The target is a DUF2383 domain-containing protein from Salinisphaera.

Target sequence: MVTLVGNESELTDLLQNLVRLDYDAIDAYDAAIERLEDTKAQEMLRAFRKDHERHIADLTPHITGLGAEVPAGSGPKHLLTEGKVKVAALAGDSAILTAMATNEVETESAYRSASERDDVDGELAEKLRAGMADEARHKEWMKERA

Starting binder sequence: DDDDDADNDAFVPLLQRFFAAAARLVDSPKLDEEIDRLLERFKKVASPEQFEAIKKYADEIREFRRAQ

Predicted starting complex, target first:
Amino acid sequence: MVTLVGNESELTDLLQNLVRLDYDAIDAYDAAIERLEDTKAQEMLRAFRKDHERHIADLTPHITGLGAEVPAGSGPKHLLTEGKVKVAALAGDSAILTAMATNEVETESAYRSASERDDVDGELAEKLRAGMADEARHKEWMKERA
Amino acid sequence: DDDDDADNDAFVPLLQRFFAAAARLVDSPKLDEEIDRLLERFKKVASPEQFEAIKKYADEIREFRRAQ
Repeated sequence: MVTLVGNESELTDLLQNLVRLDYDAIDAYDAAIERLEDTKAQEMLRAFRKDHERHIADLTPHITGLGAEVPAGSGPKHLLTEGKVKVAALAGDSAILTAMATNEVETESAYRSASERDDVDGELAEKLRAGMADEARHKEWMKERA
Repeated sequence: DDDDDADNDAFVPLLQRFFAAAARLVDSPKLDEEIDRLLERFKKVASPEQFEAIKKYADEIREFRRAQ
């Protein structure tokens, strides 16, 4: 059974899964950048990939502050997230960007759900909303370029 | 005059629908039925290479679901 990130009952589990989701996203970005022919799209996706690295860095002190271990890599959805890009690549750049946009929708949804929790406020809430906004911006650029 | 091996104008929108359906149905007992229905539609628009890739990806979704 696949569980959507953002609905975990424990905040610690949710934050750890957000980090895993960002690692999954980074792997999908690498697959897309390797396969895109459009060099402007490659450049933009490299910049967006850095935002996912920043999300991990932003969440790290909050996870350690809760006494928990910070994940060091991708979660169990890794193959599905990256696999969309590999399939889409057989239909060209527009399909790649379309697949990436669907991945960003999932990440945006996870960050939105996290930001809406009753036990999230202050700097953590600010970082989660910034992550949500980054994903929406990535998604919209990909949809426009596709 | 239609290129049955590579109709990307039809393949890409169907692929987007497939990805959306898979995400929506991942916890649903109807997942296998919907995957099979979409695979039949892909047969009409995908090249052989595209079809084998989407079929492999569908198998990976089913394996991921069973492993959970």

All structures and outcomes here are model predictions, and none is an experimental measurement.

## Mutant 1: Ala23 to Lys, Gln68 to Val

With Ala23 to Lys and Gln68 to Val, the binder is predicted to bind more weakly, so the starting design remains the parent. In helix 2, Lys23 packs against target Glu106, which alanine only grazes. At the binder's tail, valine trades glutamine's contact with target Met1 for Val2. Lysine beside glutamate looks attractive, but target Lys84 is also nearby and may repel it. Either substitution could be responsible.

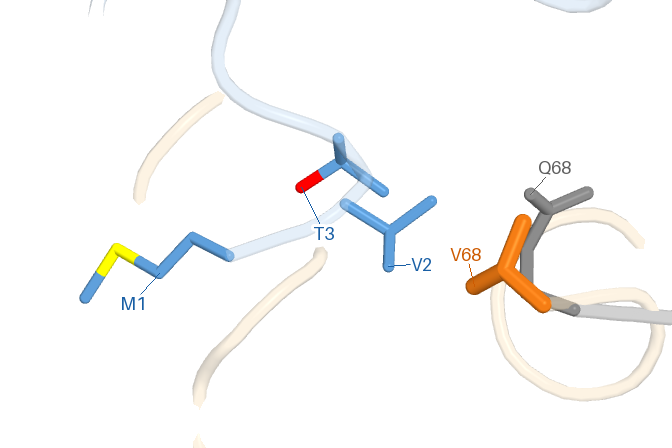
Gln68 to Val beside target Met1, Val2 and Thr3, with the old side chain gray, the new one orange and target residues blue. In every panel, a dashed line is a polar contact in that particular model; the description keeps to bonds found in a majority of the models.

## Mutant 2: Phe11 to Ala, Phe19 to Leu

Combining Phe11 to Ala with Phe19 to Leu gives a far weaker predicted binder. In the parent, Phe11 in helix 1 rests on target Ala91, and Phe19 in helix 2 on target Lys84 and Ala99. The mutant cannot be placed reliably on the target. Lost hydrophobic bulk is a plausible cause, though the two sites cannot be separated here.

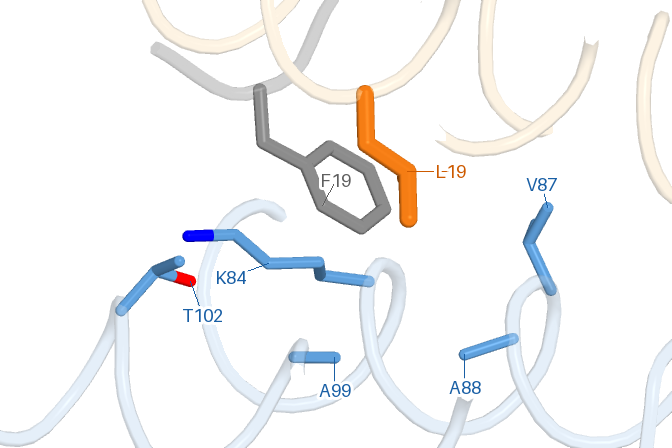
Phe19 to Leu with target Lys84, Val87, Ala88, Ala99 and Thr102.

## Mutant 3: Asp27 to Phe

Asp27 to Phe leaves predicted binding about the same and is not kept. The aspartate, in the loop after helix 2, just brushes target Met1, while the ring reaches target Leu4. A hydrophobic contact at this edge apparently adds little.

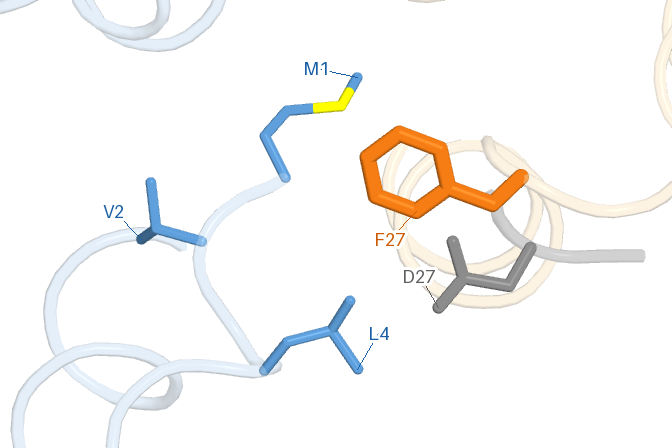
Asp27 to Phe near target Met1, Val2 and Leu4.

## Mutant 4: Leu15 to Asp

Leu15 to Asp is predicted to bind much more weakly. The leucine, in helix 2, lies against target Val87 and Ala88, and with aspartate no dependable binding arrangement emerges. A carboxylate here would probably have to shed water with no compensating partner on that nonpolar patch.

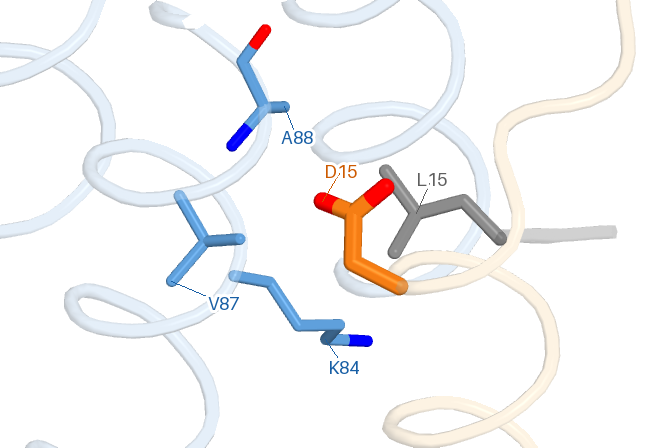
Leu15 to Asp with target Lys84, Val87 and Ala88.

## Mutant 5: Val12 to Ile, Leu15 to Glu

The mutant carrying Val12 to Ile and Leu15 to Glu is expected to bind far more weakly. The parent's Val12, in the loop before helix 2, touches target Ala95, while Leu15 covers target Val87 and Ala88. Again the complex is too uncertain to read new contacts. Given mutant 4, the charge at position 15 is the natural suspect, but the isoleucine is not cleared.

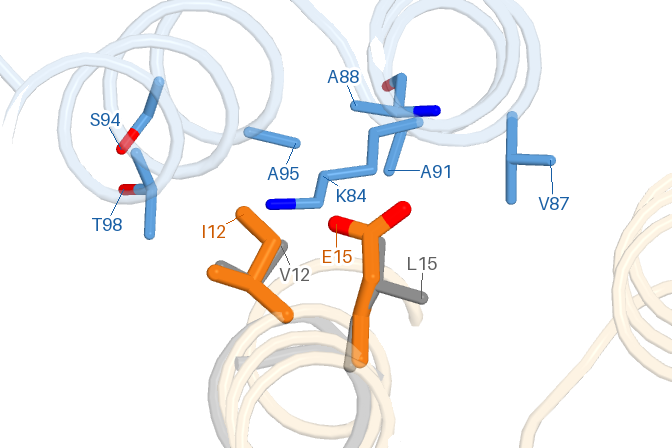
Leu15 to Glu and Val12 to Ile, with target Val87, Ala88, Ala95 and their neighbors.

## Mutant 6: Phe64 to Met

Predicted binding weakens with Phe64 to Met. From helix 4, the phenylalanine packs on target Pro76, Lys77 and Leu80. Methionine keeps Leu80 and finds Val2 but gives up the others, and binder Ile61 settles against Leu80. A broad, rigid ring seems to cover this surface better than a flexible chain.

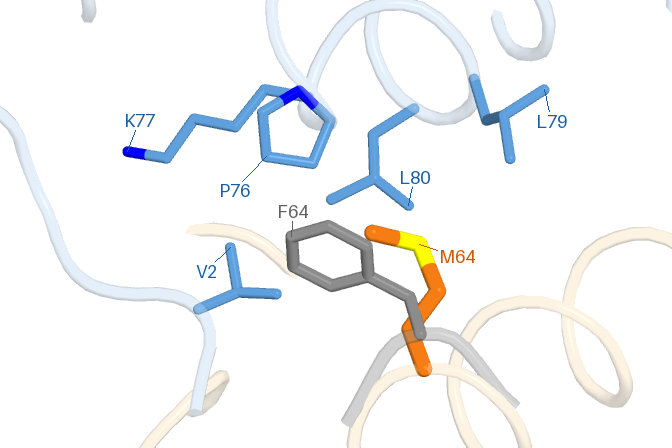
Phe64 to Met with target Val2, Pro76, Lys77, Leu79 and Leu80.

## Mutant 7: Tyr57 to Phe

Tyr57 to Phe is also predicted to bind more weakly. This helix 4 tyrosine hydrogen bonds to the backbone of target Leu80 and packs on Leu80, Gly83, Lys84 and Val87. Phenylalanine retains most of the packing but loses the hydrogen bond and the Lys84 contact. Since only the hydroxyl is removed, that group probably helps seat the ring.

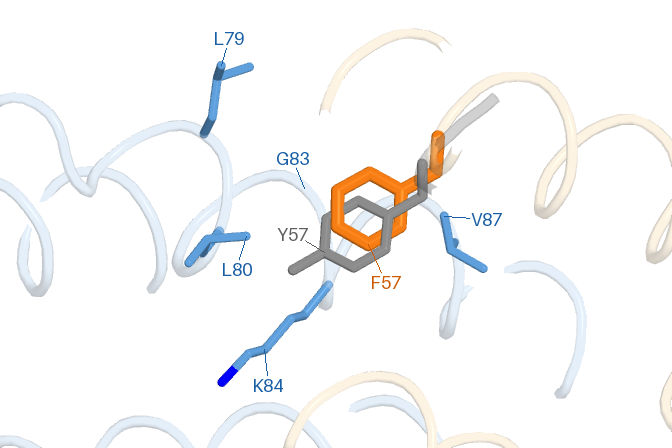
Tyr57 to Phe with target Leu79, Leu80, Gly83, Lys84 and Val87.

## Mutant 8: Gln16 to Thr, Phe64 to Val

Together, Gln16 to Thr and Phe64 to Val give weaker predicted binding. In helix 2, threonine scarcely reaches target Thr98, which glutamine packs against. Val64 only skims target Pro76 and leaves Lys77 and Leu80, although binder Ile61 again moves onto Leu80. Both replacements are shorter and beta-branched, so lost reach or poorer helix stability at either site could matter.

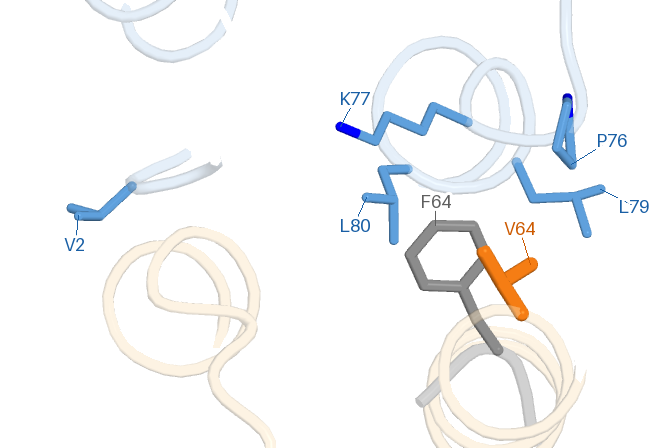
Phe64 to Val with target Val2, Pro76, Lys77, Leu79 and Leu80.

## Mutant 9: Ala20 to Glu

Ala20 to Glu is predicted to bind more tightly and becomes the parent. The alanine in helix 2 has no consistent target contact, and glutamate only grazes target Thr102. Meanwhile, binder Leu15 loses its packing on target Val87. These contacts do not explain the gain.

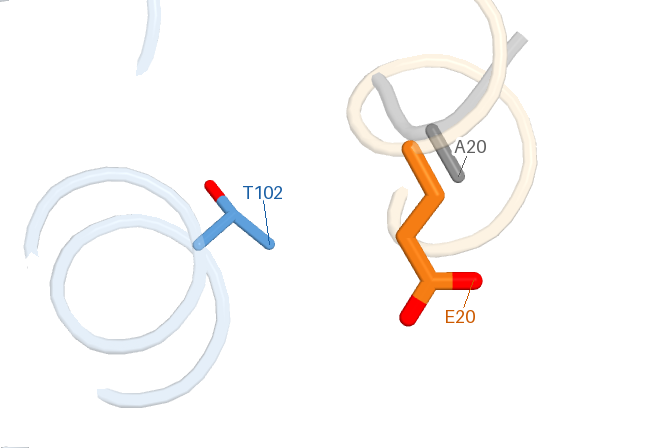
Ala20 to Glu beside target Thr102.

## Mutant 10: Phe64 to Tyr

Phe64 to Tyr makes little difference to predicted binding, so the parent stays. Tyrosine preserves the packing on target Pro76, Lys77 and Leu80 and adds Thr3. Set beside methionine and valine, this suggests that the aromatic ring is the useful feature.

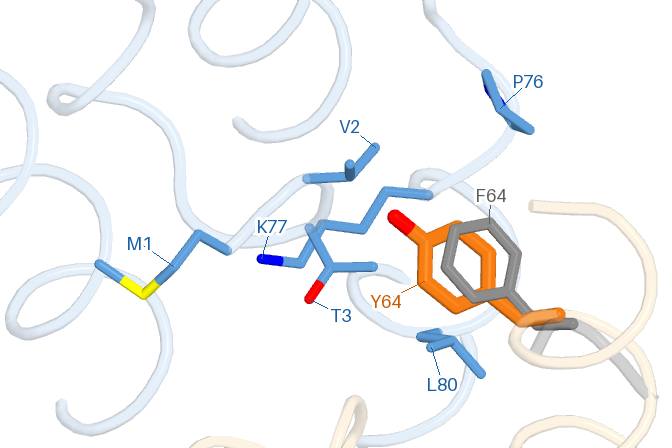
Phe64 to Tyr with target Thr3, Pro76, Lys77, Leu80 and nearby residues.

## Mutant 11: Asp27 to Gly, Ala53 to Pro

Pairing Asp27 to Gly with Ala53 to Pro sharply weakens predicted binding. In this parent, Asp27 packs on target Met1, and Ala53 lightly touches target Val87 and Leu90. No trustworthy complex is found for the mutant. Proline lacks a backbone NH and may disrupt helix 4, though a loop loosened by glycine could also contribute.

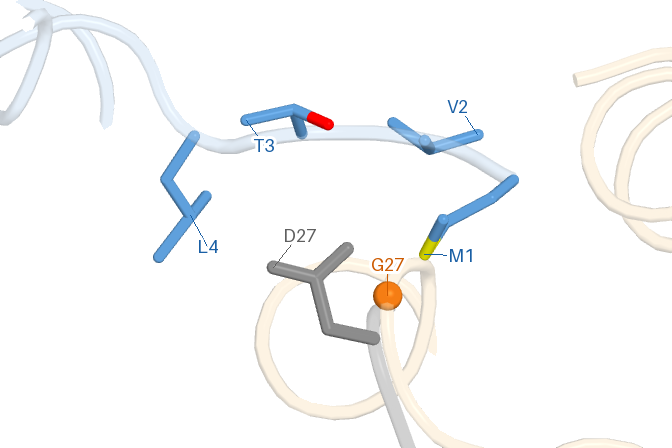
Asp27 to Gly, laid onto the parent's pose, near target Met1, Val2, Thr3 and Leu4.

## Mutant 12: Asp27 to Ser, Ile61 to Asn

With Asp27 to Ser and Ile61 to Asn, predicted binding is essentially unchanged, and neither is kept. Serine drops the contact with target Met1, while Asn61 in helix 4 skims target Leu80 much as isoleucine does. Elsewhere, binder Phe19 gains target Val87, binder Leu25 gains target Val2 and Lys77, and binder Asn8 leaves target Ala91. Both substituted positions look tolerant, which points further toward the proline in mutant 11.

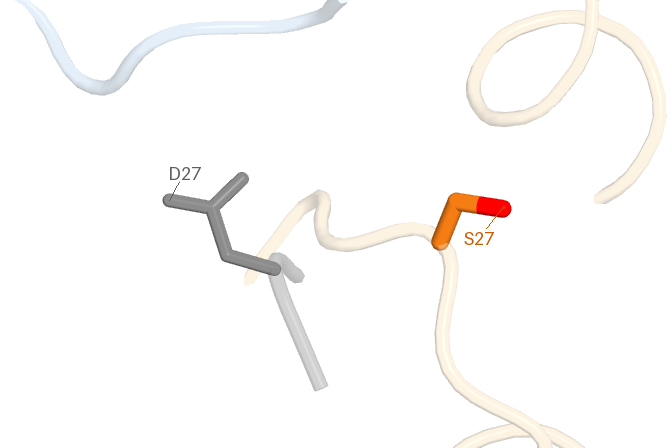
Asp27 to Ser, with the parent laid onto the new pose and no target residue close enough to draw.

## Mutant 13: Leu15 to Tyr

Leu15 to Tyr is predicted to bind far more weakly. Tyrosine keeps leucine's contact with target Ala88, adds Val87 and hydrogen bonds to the backbone of Lys84, but binder Phe19 comes off target Ala99. The larger ring may crowd its neighbor. Along with the acidic variants, this suggests that position 15 needs a nonpolar side chain of moderate size.

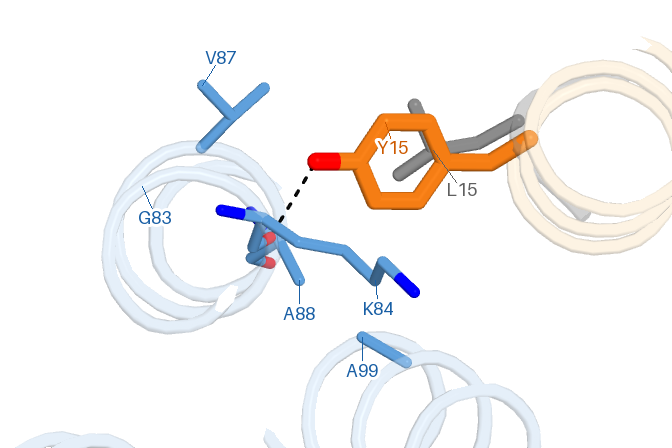
Leu15 to Tyr with target Gly83, Lys84, Val87, Ala88 and Ala99.

## Mutant 14: Ala23 to Asp, Glu60 to Ile

Ala23 to Asp plus Glu60 to Ile is predicted to bind more tightly, and both carry forward into the new parent. Where alanine packs on target Glu106, aspartate forms a salt bridge with target Lys84, despite sitting near Glu106's like charge. In helix 4, Ile60 packs on target Leu79, whereas glutamate only brushes Leu79 and Leu80. Binder Asp27 loses target Met1. The charge pair and the hydrophobic contact are both plausible contributors, and neither is tested alone.

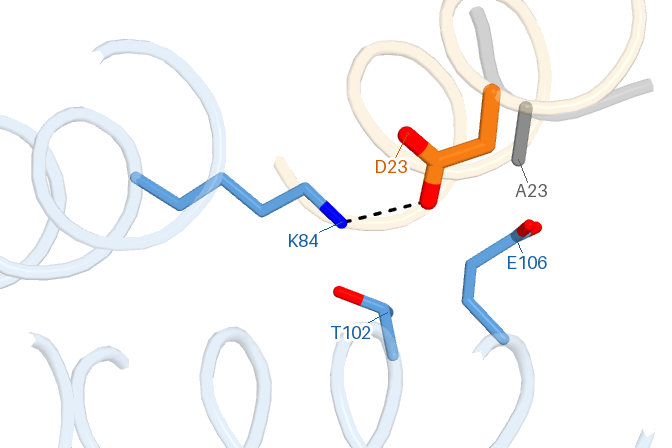
Ala23 to Asp with target Lys84, Thr102 and Glu106.

## Mutant 15: Val12 to Gln, Gln68 to Val

A large drop in predicted binding follows Val12 to Gln with Gln68 to Val. Gln12 abandons target Ala95, packs on Ser94 and hydrogen bonds to Ser94 and Thr98. Val68 loses glutamine's faint contact with target Met1. Exposed hydrogen bonds may gain little over bonds to water, but the contacts do not account for so large a loss or show which substitution causes it.

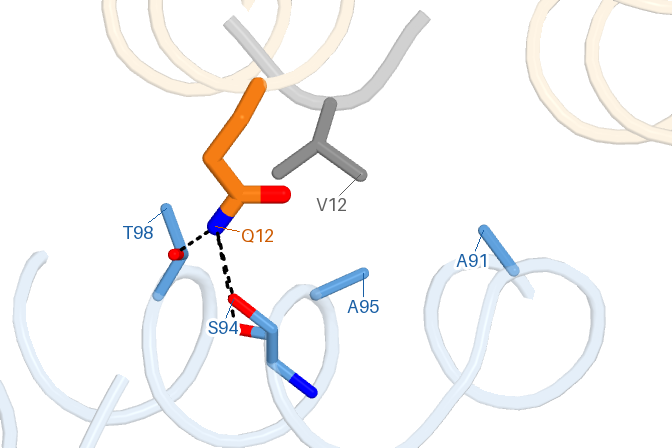
Val12 to Gln with target Ala91, Ser94, Ala95 and Thr98.

## Mutant 16: Phe11 to Gly, Phe64 to Tyr

The combination of Phe11 to Gly and Phe64 to Tyr is predicted to bind more tightly and takes over as the parent. Glycine gives up the contact with target Ala91. Tyr64 keeps target Pro76 and Leu80, loses Lys77, and both packs on and hydrogen bonds to Thr3.

The surrounding interface rearranges. Binder Leu15 moves from target Ala88 to Ala95, binder Phe19 gains Ala88, and binder Val26 gains target Leu80. Binder Val12 and Glu49 release target Ala95 and Leu90, respectively. Tyr64 alone makes little difference in an earlier parent, so the gain may depend on the glycine or the changed background. The Phe11 ring is dispensable here, which makes Phe19 the likelier culprit in mutant 2.

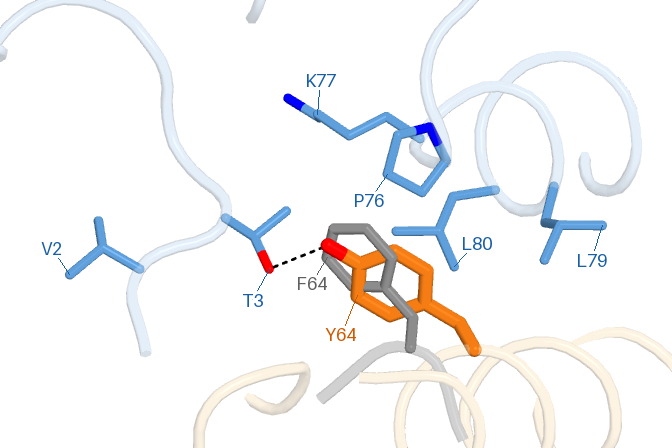
Phe64 to Tyr with target Val2, Thr3, Pro76, Lys77, Leu79 and Leu80.

## Mutant 17: Leu25 to Ile

Leu25 to Ile is expected to bind much more weakly. The leucine in helix 2 has no stable target contact, whereas isoleucine packs on target Val2 and Leu4 as the binder shifts position. Binder Val12 picks up target Ser94, Ala95 and Thr98, but binder Leu15 loses Ala95 and binder Val26 loses target Thr3 and Leu80. Beta-branching may alter how the helix sits, at the expense of more useful contacts.

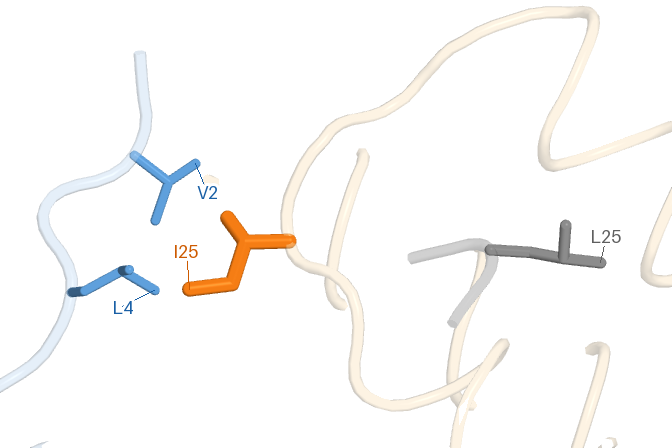
Leu25 to Ile near target Val2 and Leu4, with the parent laid onto the new pose.

## Mutant 18: Asp9 to Ala, Lys30 to Asn

Predicted binding holds roughly level with Asp9 to Ala and Lys30 to Asn, and the parent is retained. Neither position 9 in helix 1 nor position 30 in the loop engages the target consistently, before or after. That probably explains the tolerance.

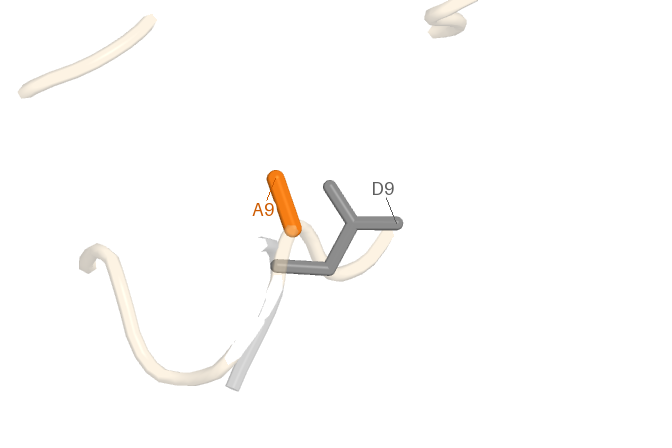
Asp9 to Ala, with no target residue near enough to draw.

## Mutant 19: Val12 to Thr, Ser28 to Asp

With Val12 to Thr and Ser28 to Asp, the binder is predicted to bind far more weakly. Neither original loop residue has a lasting target contact. Thr12 now hydrogen bonds to target Ser94 and packs on Thr98, while Asp28 stays clear. The binder shifts, and its Tyr57 regains target Gly83 and the backbone bond to Leu80. However, binder Val26 loses target Thr3 and Leu80, and binder Asp27 loses its bond to the Thr3 backbone. As in mutant 17, loosening that end may be costly, though either substitution could trigger it.

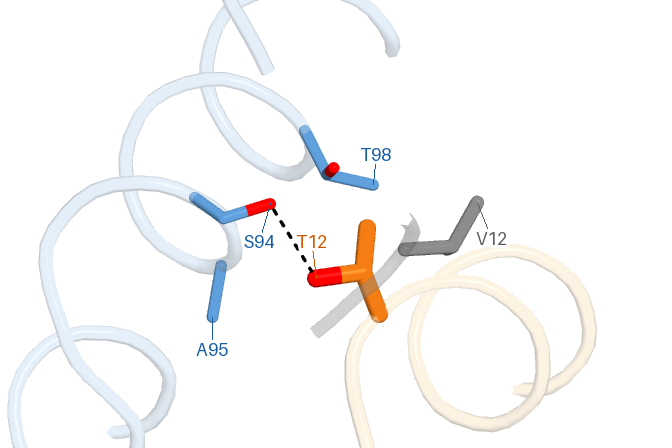
Val12 to Thr with target Ser94, Ala95 and Thr98, and the parent laid onto the new pose.

## What the predictions favor

The best design is mutant 16, which carries Phe11 to Gly, Ala20 to Glu, Ala23 to Asp, Glu60 to Ile and Phe64 to Tyr. It is predicted to bind far more tightly than the start, with a confidently modelled interface.

Final sequence: DDDDDADNDAGVPLLQRFFEAADRLVDSPKLDEEIDRLLERFKKVASPEQFEAIKKYADIIREYRRAQ

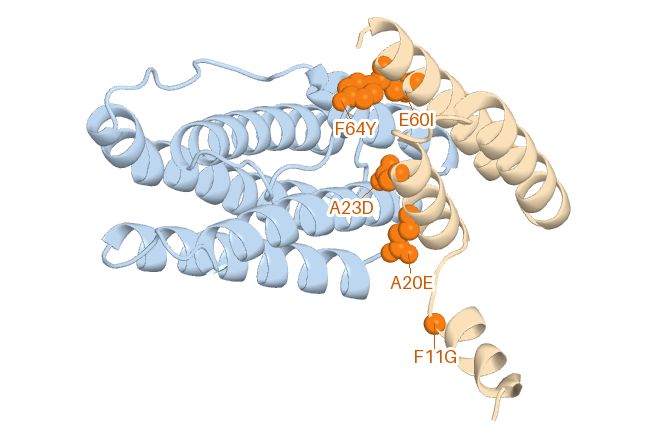
The final complex, with the target pale blue, the binder pale orange and side chains that differ from the start as orange spheres.

The predictions favor a largely nonpolar face built from binder helices 2 and 4. On helix 2, keep a medium hydrophobic residue at 15, where leucine meets target Ala95, and the ring at 19, which spans target Lys84, Ala88, Ala99 and Thr102. Gln16 reaches target Thr98. Glutamate is favored at 20 for reasons that remain unclear, and Asp23 pairs with target Lys84.

On helix 4, tyrosine is preferred at 57, against target Lys84 and Val87, even though its hydrogen bond is absent from the final model. Ile60, introduced together with Asp23, ends up on target Leu80 and Gly83. Position 64 favors an aromatic ring over target Pro76 and Leu80, with tyrosine also bonding to Thr3. Binder Val26 and Asp27 hold target Thr3 too, although position 27 tolerates substitution in earlier parents.

Avoid acidic or oversized residues at 15, nonaromatic ones at 64, isoleucine at 25 and probably proline within helix 4. Treat Val12 cautiously, since every mutant that changes it is predicted to bind far more weakly, albeit always with a second substitution. Above all, the predictions favor preserving the fit of both helices over adding a contact that displaces them.